# Shaping a minibinder against a fluke fatty acid-binding protein

The target is a fatty acid-binding protein from Echinostomatoidea, a group of parasitic flukes.

Target sequence: MSHLIGEWRCVECKNIESVMIEVVLEQFDHPNRILTIDIEGNEVYMRDEFGSRRLGTTFVLGKEIQELTPDGRIVQSVVELDSDKQLTQIQKHGFNQTRITREVFGDTLIMRMKAGDSVAVLKFIRIGEPKDTKQYFTPPEPEVEPEDLIELEPIAQAVVN

Starting binder, 63 residues: QNFYVWFDSVEDAEEELGAYGEAMERAAENGDLEEFEMTEETYQYIAEMIANADDPDYRHLFQ

Here is the predicted structure of the unmutated complex.
């Protein structure tokens, strides 16, 4: 069970202006920023809420996917779960890279963002469990009931051998 | 698609679009091509959301 799973409220940030674009900074109010993290199997769902916008992304661990970042960039992103308490994310746009680590210490989450020589550090506190997240994971395949096996396609049965 | 964006209203999305337009203008004035292209990419994404705000597939993104 990962300690990263939760609903997290930002309570402190340092040097955020060095890693966020100016457009987002006008709307940034860290006491109202909520980060939701949930994990099922090899999928990680992260939702970021601040300003008038909410942004949710489903990552598959180790797979490069396109996302819109909280600071308004469209990037290629890979997420890895380093341990039950740490998650690392790499975001790429052109030749630019941002490394983000999220590390949990009890009910505190420390997010570190490094872009070039710039480093931002944000502190979040746990305020609850993730909510309204289940719909953003890949549904499990339904188990086939014995009655359902009777309805197998004729072609599948005919191809045996 | 792996990500979703929601706004509280179409008006809020239009305000954010305007801010991206101003950022593109500054990037052009500064001759910063990379920043201009990156900002333009996001501008176009939000503009498309707004243009489709009455579409059933997009309507829920503005609440």
């Amino acid at each position: 069970m990962s300690h990263l799973i939760g609903e997290w409220r930002c309570v402190e940030c340092k040097n955020i202006e060095s890693v966020m674009i100016e457009v987002v900074l006008e709307q940034f109010d860290h006491p109202n920023r909520i980060l939701t993290i949930d994990i099922e199997g090899n999928e990680v769902y992260m939702r970021d809420e601040f300003g008038s916008r909410r942004l949710g992304t489903t990552f598959v661990l180790g797979k490069e996917i396109q996302e819109l970042t909280p600071d308004g960039r469209i990037v290629q992103s890979v997420v890895e779960l380093d341990s039950d308490k740490q998650l690392t994310q790499i975001q790429k746009h052109g030749f630019n890279q941002t490394r983000i680590t999220r590390e949990v210490f009890g009910d505190t989450l420390i997010m570190r963002m490094k872009a070039g020589d710039s480093v931002a550090v944000l502190k979040f506190i746990r305020i609850g469990e993730p909510k309204d997240t289940k719909q953003y994971f890949t549904p499990p395949e339904p188990e086939v009931e014995p009655e359902d096996l009777i309805e197998l396609e004729p072609i599948a049965q005919a191809v045996v051998n | 698609q792996n990500f979703y964006v929601w706004f509280d209203s179409v008006e809020d999305a239009e305000e954010e679009l305007g801010a991206y337009g101003e950022a593109m203008e500054r990037a052009a004035e500064n001759g910063d091509l990379e920043e201009f292209e990156m900002t333009e990419e996001t501008y176009q994404y939000i503009a498309e959301m707004i243009a489709n705000a009455d579409d059933p597939d997009y309507r829920h993104l503005f609440q």

The site centres on the target's stretch from Ser52 to Thr58, which pairs with the binder's first strand through backbone hydrogen bonds. The binder's helices reach the target's Ile21 to Val23 and the region around Gly72, Arg73 and His93.

All structures and outcomes here are computed predictions, with no lab measurement behind them. Each candidate carries swaps in the binder and is compared with the incumbent, the best design so far.

## Leucine in place of Val5, isoleucine in place of Thr39

The modelled interface improves greatly, making this candidate the incumbent. Val5 touched only target Arg53, whereas the longer leucine also reaches Leu55 and Leu68, plausibly filling a hydrophobic gap. Ile39 just grazes target Ile21, and binder Trp6 loses touch with target Tyr136. Leucine looks like the main contributor, though neither swap is tested alone.

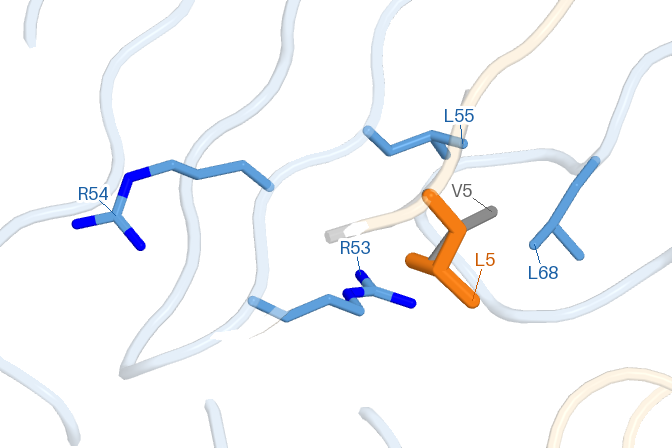
Leucine in place of Val5 near target Arg53, Leu55 and Leu68, with the old side chain gray, the new one orange and target residues blue. In every panel, a dashed line is a polar contact in that particular model; some don't hold up in repeat predictions, and the text doesn't count them.

## Phenylalanine in place of Tyr4, glutamate in place of Leu5

Computed binding drops steeply, and no reliable complex emerges. Tyr4 bonded to target Gly56 through its backbone, which phenylalanine could also do. Glutamate is the likelier problem, since it would put a charge against target Leu55 and Leu68.

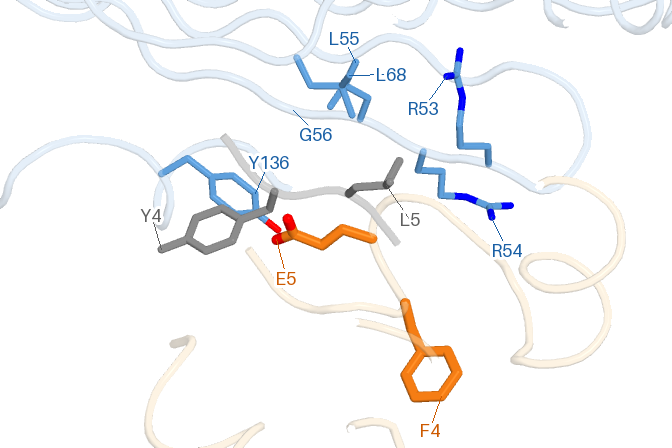
Glutamate at 5 and phenylalanine at 4, laid onto the earlier pose near target Leu55, Gly56 and Leu68.

## Threonine in place of Asp12, leucine in place of Ala19

The modelled interface is essentially unchanged, so the incumbent stays. Threonine keeps the aspartate's contact with target Ser52 and adds a hydrogen bond. Leucine skims target Glu26 and Gln27 as well as Val23, perhaps too lightly to matter.

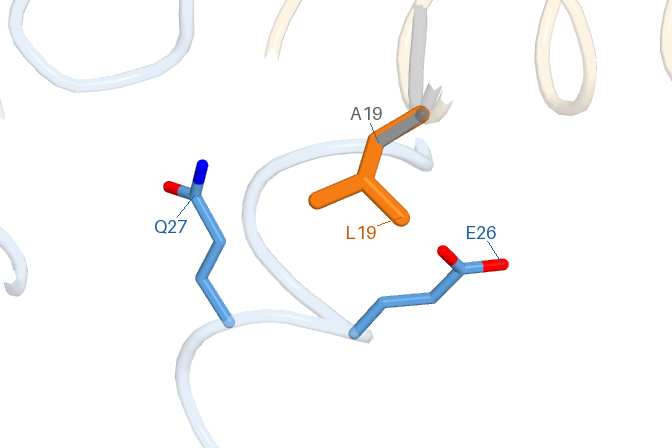
Leucine in place of Ala19 beside target Glu26 and Gln27, with the old binder laid onto the new pose.

## Glutamate in place of Trp6, leucine in place of Asp8

Computed binding goes down. Both positions keep their backbone hydrogen bonds, but the salt bridge to target Arg54 moves from binder position 8 to position 6. The relocated bridge may be a poor substitute, or the tryptophan's hydrophobic surface may be missed.

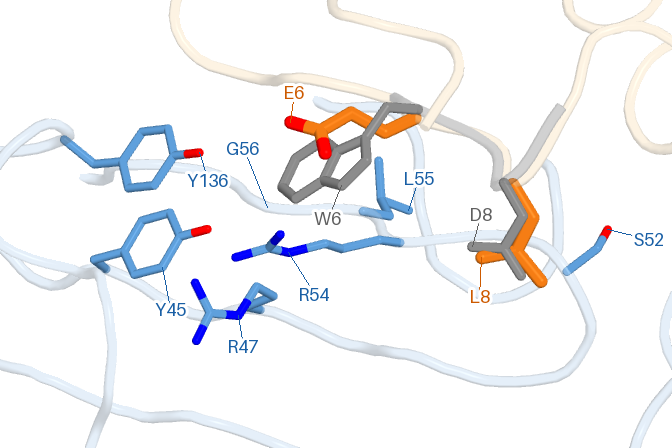
Glutamate at 6 and leucine at 8 near target Ser52 and Arg54.

## Aspartate in place of Phe3, isoleucine in place of Ala19

Here the modelled interface deteriorates badly. The phenylalanine lay across target Thr57, Gln66, Glu67 and Leu68. Aspartate hydrogen-bonds to Thr57 and the Leu68 backbone, but covers less surface and brings a negative charge near Glu67. Binder Asn2 also loses its backbone bond to target Thr58, suggesting a loosened strand. Ile19 settles against target Val23 without rescuing the candidate.

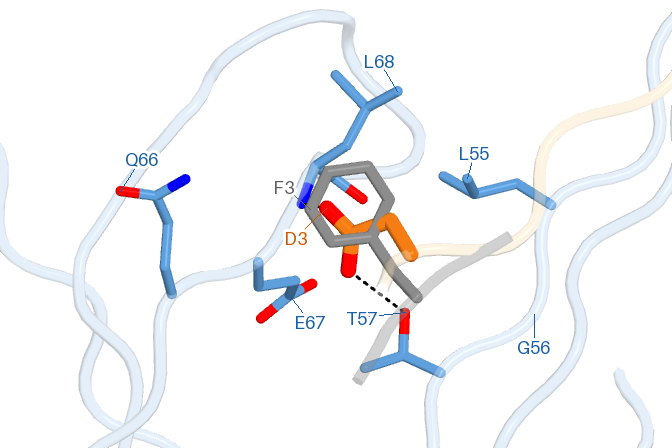
Aspartate in place of Phe3 among target Thr57, Gln66, Glu67 and Leu68.

## Serine in place of Asp12, arginine in place of Glu16

The pair lowers computed binding. Glu16 formed a salt bridge with target Arg53, while arginine rests against target Gln27 instead. Reversing the charge probably costs something, although serine also thins the contact with target Ser52.

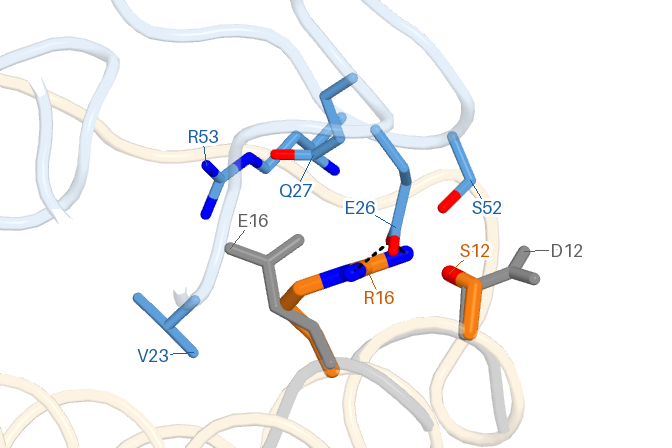
Arginine at 16 and serine at 12 near target Gln27, Ser52 and Arg53.

## Valine in place of Ile39, methionine in place of Glu41

The modelled interface deteriorates. Valine brushes target Ile21 as isoleucine did, and methionine leans on target Ile74 as glutamate did, so the contacts don't explain the loss.

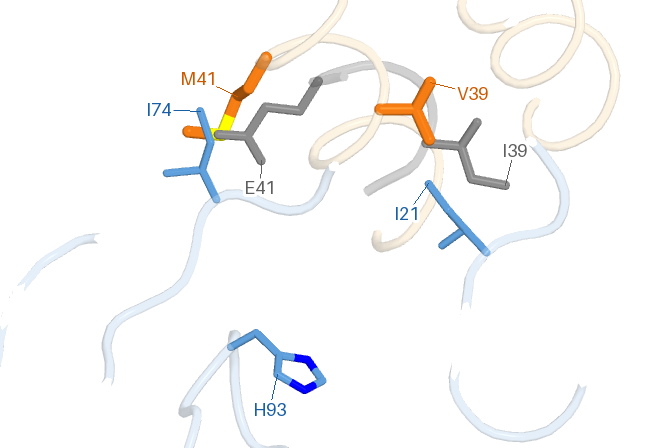
Methionine at 41 and valine at 39 near target Ile21, Ile74 and His93.

## Glutamine in place of Phe7, asparagine in place of Asp8

Computed binding falls sharply, and the binder docks differently. Phe7 lay against target Arg53, but glutamine finds no lasting partner. Asp8 held target Ser52 and Arg54, whereas asparagine ends up at target Phe95. Removing ring and charge together seems to unmoor this end of the strand.

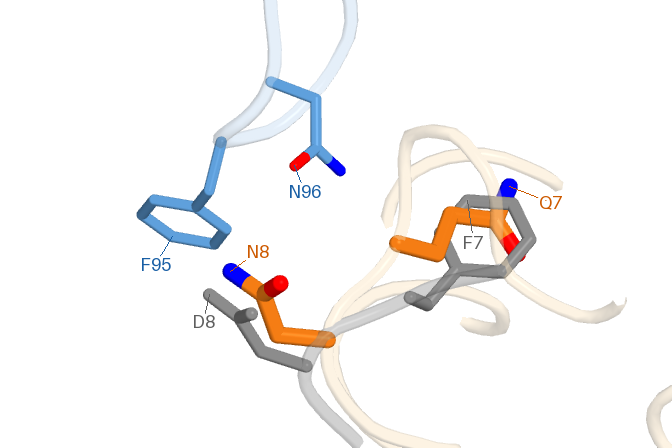
Asparagine at 8 and glutamine at 7 with target Phe95 and Asn96, the old binder laid onto the new pose.

## Serine in place of Phe7, serine in place of Asp12

This candidate's modelled interface is much poorer. Ser7 gives up the contact with target Arg53 and only skims Ser52 and Arg54, while Ser12 makes little contact with target Ser52. Asp8 is intact this time, which strengthens the suspicion that the ring matters. An aromatic face suits arginine's flat, charged tip.

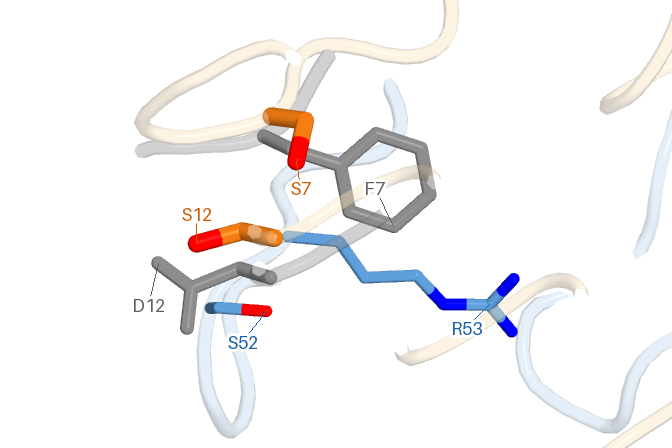
Serines at 7 and 12 beside target Ser52 and Arg53.

## Tryptophan in place of Tyr20, histidine in place of Met38

Computed binding goes down heavily despite added contacts. Tyrosine touched target Val23, and tryptophan spreads to Ile21, Val24 and Asp71 too. Histidine keeps methionine's contacts with target Ile21 and Arg73, loses His93 and bonds to the Asp71 backbone. The bulkier, stiffer groups may crowd the helices, but the contacts give no clear cause.

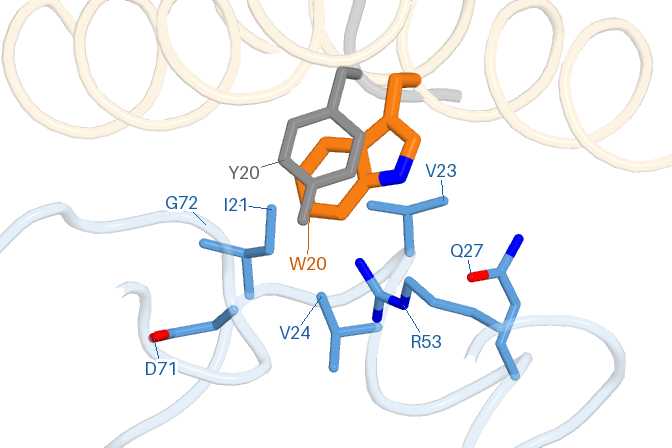
Tryptophan in place of Tyr20 near target Ile21, Val23, Val24 and Asp71.

## Arginine in place of Trp6, leucine in place of Phe7

The modelled interface deteriorates drastically, leaving no trustworthy pose. The old residues rested against target Arg54 and Arg53 respectively. A new arginine could be repelled there, and leucine lacks the flat aromatic face, so either swap might be responsible.

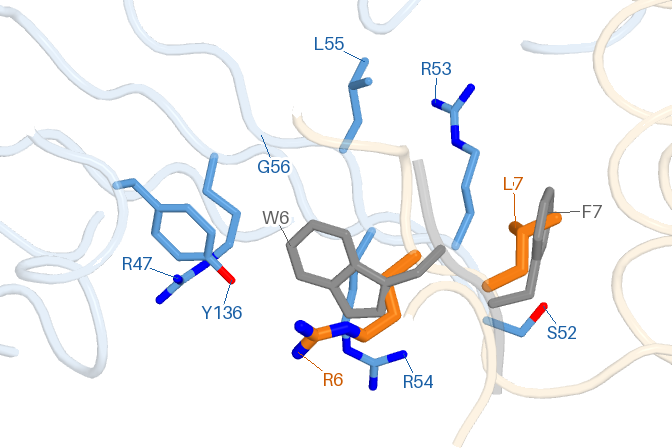
Arginine at 6 and leucine at 7, laid onto the earlier pose near target Arg53 and Arg54.

## Leucine in place of Tyr20, tyrosine in place of Arg26

Down goes computed binding. Leucine gives up the tyrosine's contact with target Val23 and only grazes Val24. Binder Arg26 formed salt bridges with target Glu22 and Glu26, while its replacement holds nothing steadily. This acidic patch probably prefers a positive partner.

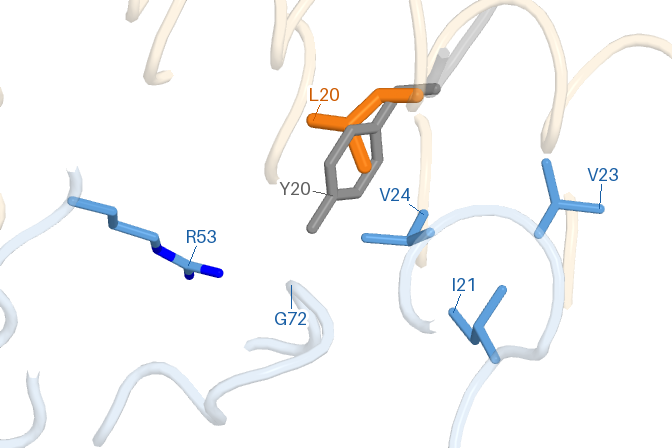
Leucine in place of Tyr20 near target Val23 and Val24.

## Phenylalanine in place of Leu5, glutamine in place of Glu34

A large deterioration of the modelled interface follows. Phenylalanine meets the same target Arg53, Leu55 and Leu68, but binder Phe7 loses target Arg53 and binder Asp8 loses its backbone bond to target Ser52. An oversized ring may be levering the strand away. Glutamine also drops the glutamate's hydrogen bond to target Asn96.

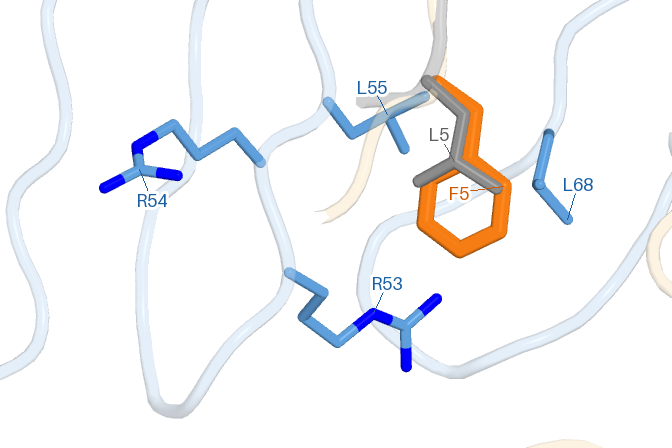
Phenylalanine in place of Leu5 against target Arg53, Leu55 and Leu68.

## Valine in place of Trp6, glycine in place of Ala23

Computed binding goes up, and this candidate becomes the incumbent. Valine retains both the backbone bond and the packing with target Arg54, and glycine, like alanine, hardly touches target Val23. No new contact explains the gain. Valine's preference for strands may help, and the large ring is evidently dispensable.

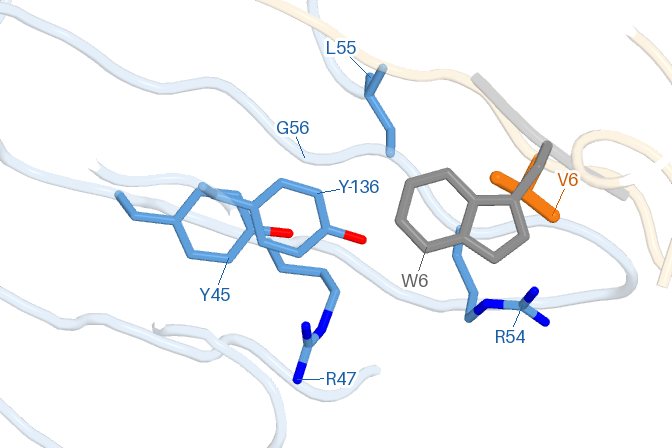
Valine in place of Trp6 near target Arg54, Leu55 and Tyr136.

## Tyrosine in place of Glu16, methionine in place of Gly23

The modelled interface deteriorates severely. Tyrosine packs and hydrogen-bonds with target Gln27 and Arg53, and methionine now presses on target Ile21 and Val23. However, the salt bridge from position 16 to target Arg53 disappears, as does that from binder Arg26 to target Glu22. The extra bulk apparently fails to repay the lost charge pairs.

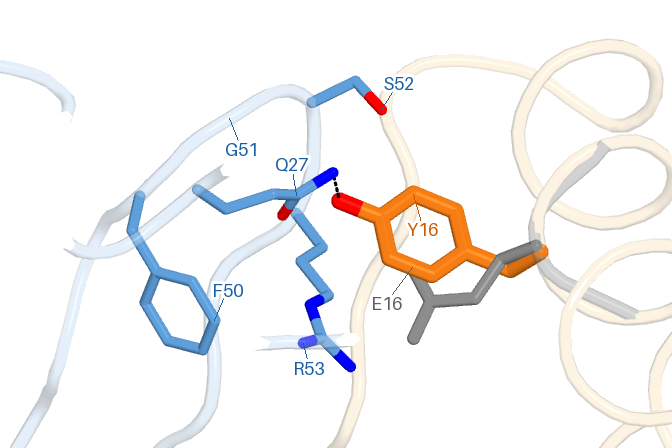
Tyrosine in place of Glu16 beside target Gln27 and Arg53.

## Lysine in place of Tyr4, valine in place of Thr42

With these swaps computed binding goes up, and both carry forward. Lysine keeps the backbone bond to target Gly56 but gives up the contact with Tyr136. Valine trades threonine's hydrogen bond to the target Gly72 backbone for packing against Leu68, Arg73 and Ile74. That plausibly extends the hydrophobic cluster around binder Leu5, though lysine may contribute too.

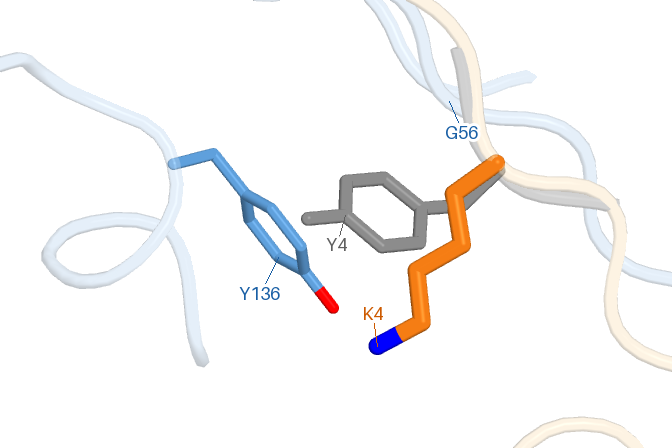
Lysine in place of Tyr4 near target Gly56 and Tyr136.

## Leucine in place of Asn2, leucine in place of Phe7

Computed binding plunges, with no dependable placement of the binder. Asn2 made a backbone bond to target Thr58 and touched Ile65, while Phe7 covered target Arg53. Every candidate lacking Phe7 fares much worse, which implicates the ring, although it is never changed alone.

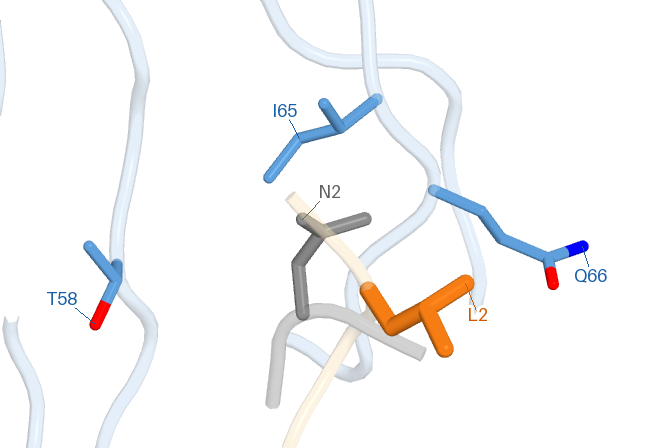
Leucine in place of Asn2 near target Thr58, Ile65 and Gln66.

## What this target wants from a binder

The best design carries Lys4, Leu5, Val6, Gly23, Ile39 and Val42. Its interface is confidently predicted and greatly improved over the start.

Final sequence: QNFKLVFDSVEDAEEELGAYGEGMERAAENGDLEEFEMIEEVYQYIAEMIANADDPDYRHLFQ

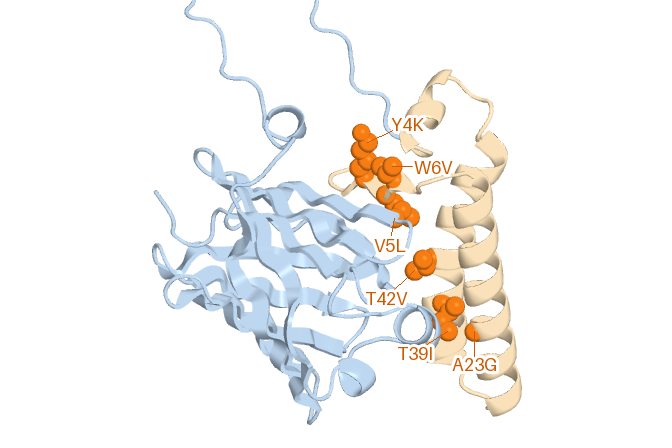
The final complex, target pale blue and binder pale orange, with side chains that differ from the start as orange spheres.

Because the swaps come in pairs, preferences at single positions are inferences. The predictions favor a binder strand that bonds through its backbone to target Ser52, Arg54, Gly56 and Thr58. It does best with phenylalanine at binder positions 3 and 7 and leucine at 5. Positions 4 and 6 need no rings, with lysine and valine serving well. Binder Phe3, Leu5 and Val42 together give target Leu68 a hydrophobic cover.

Around that core, the predictions favor complementary charges: binder Asp8 with target Arg54, binder Glu16 with target Arg53, and binder Arg26 with target Glu26. They also favor keeping binder Tyr20 against target Val23, and binder Glu34, Met38 and Glu41 against target Asn96, Arg73 and His93 respectively.

Avoid charges at binder positions 3, 5 and 6, a ring at 5, and the loss of Phe7. Be wary of extra bulk at 16, 20 and 23, where added contacts come with lower computed binding.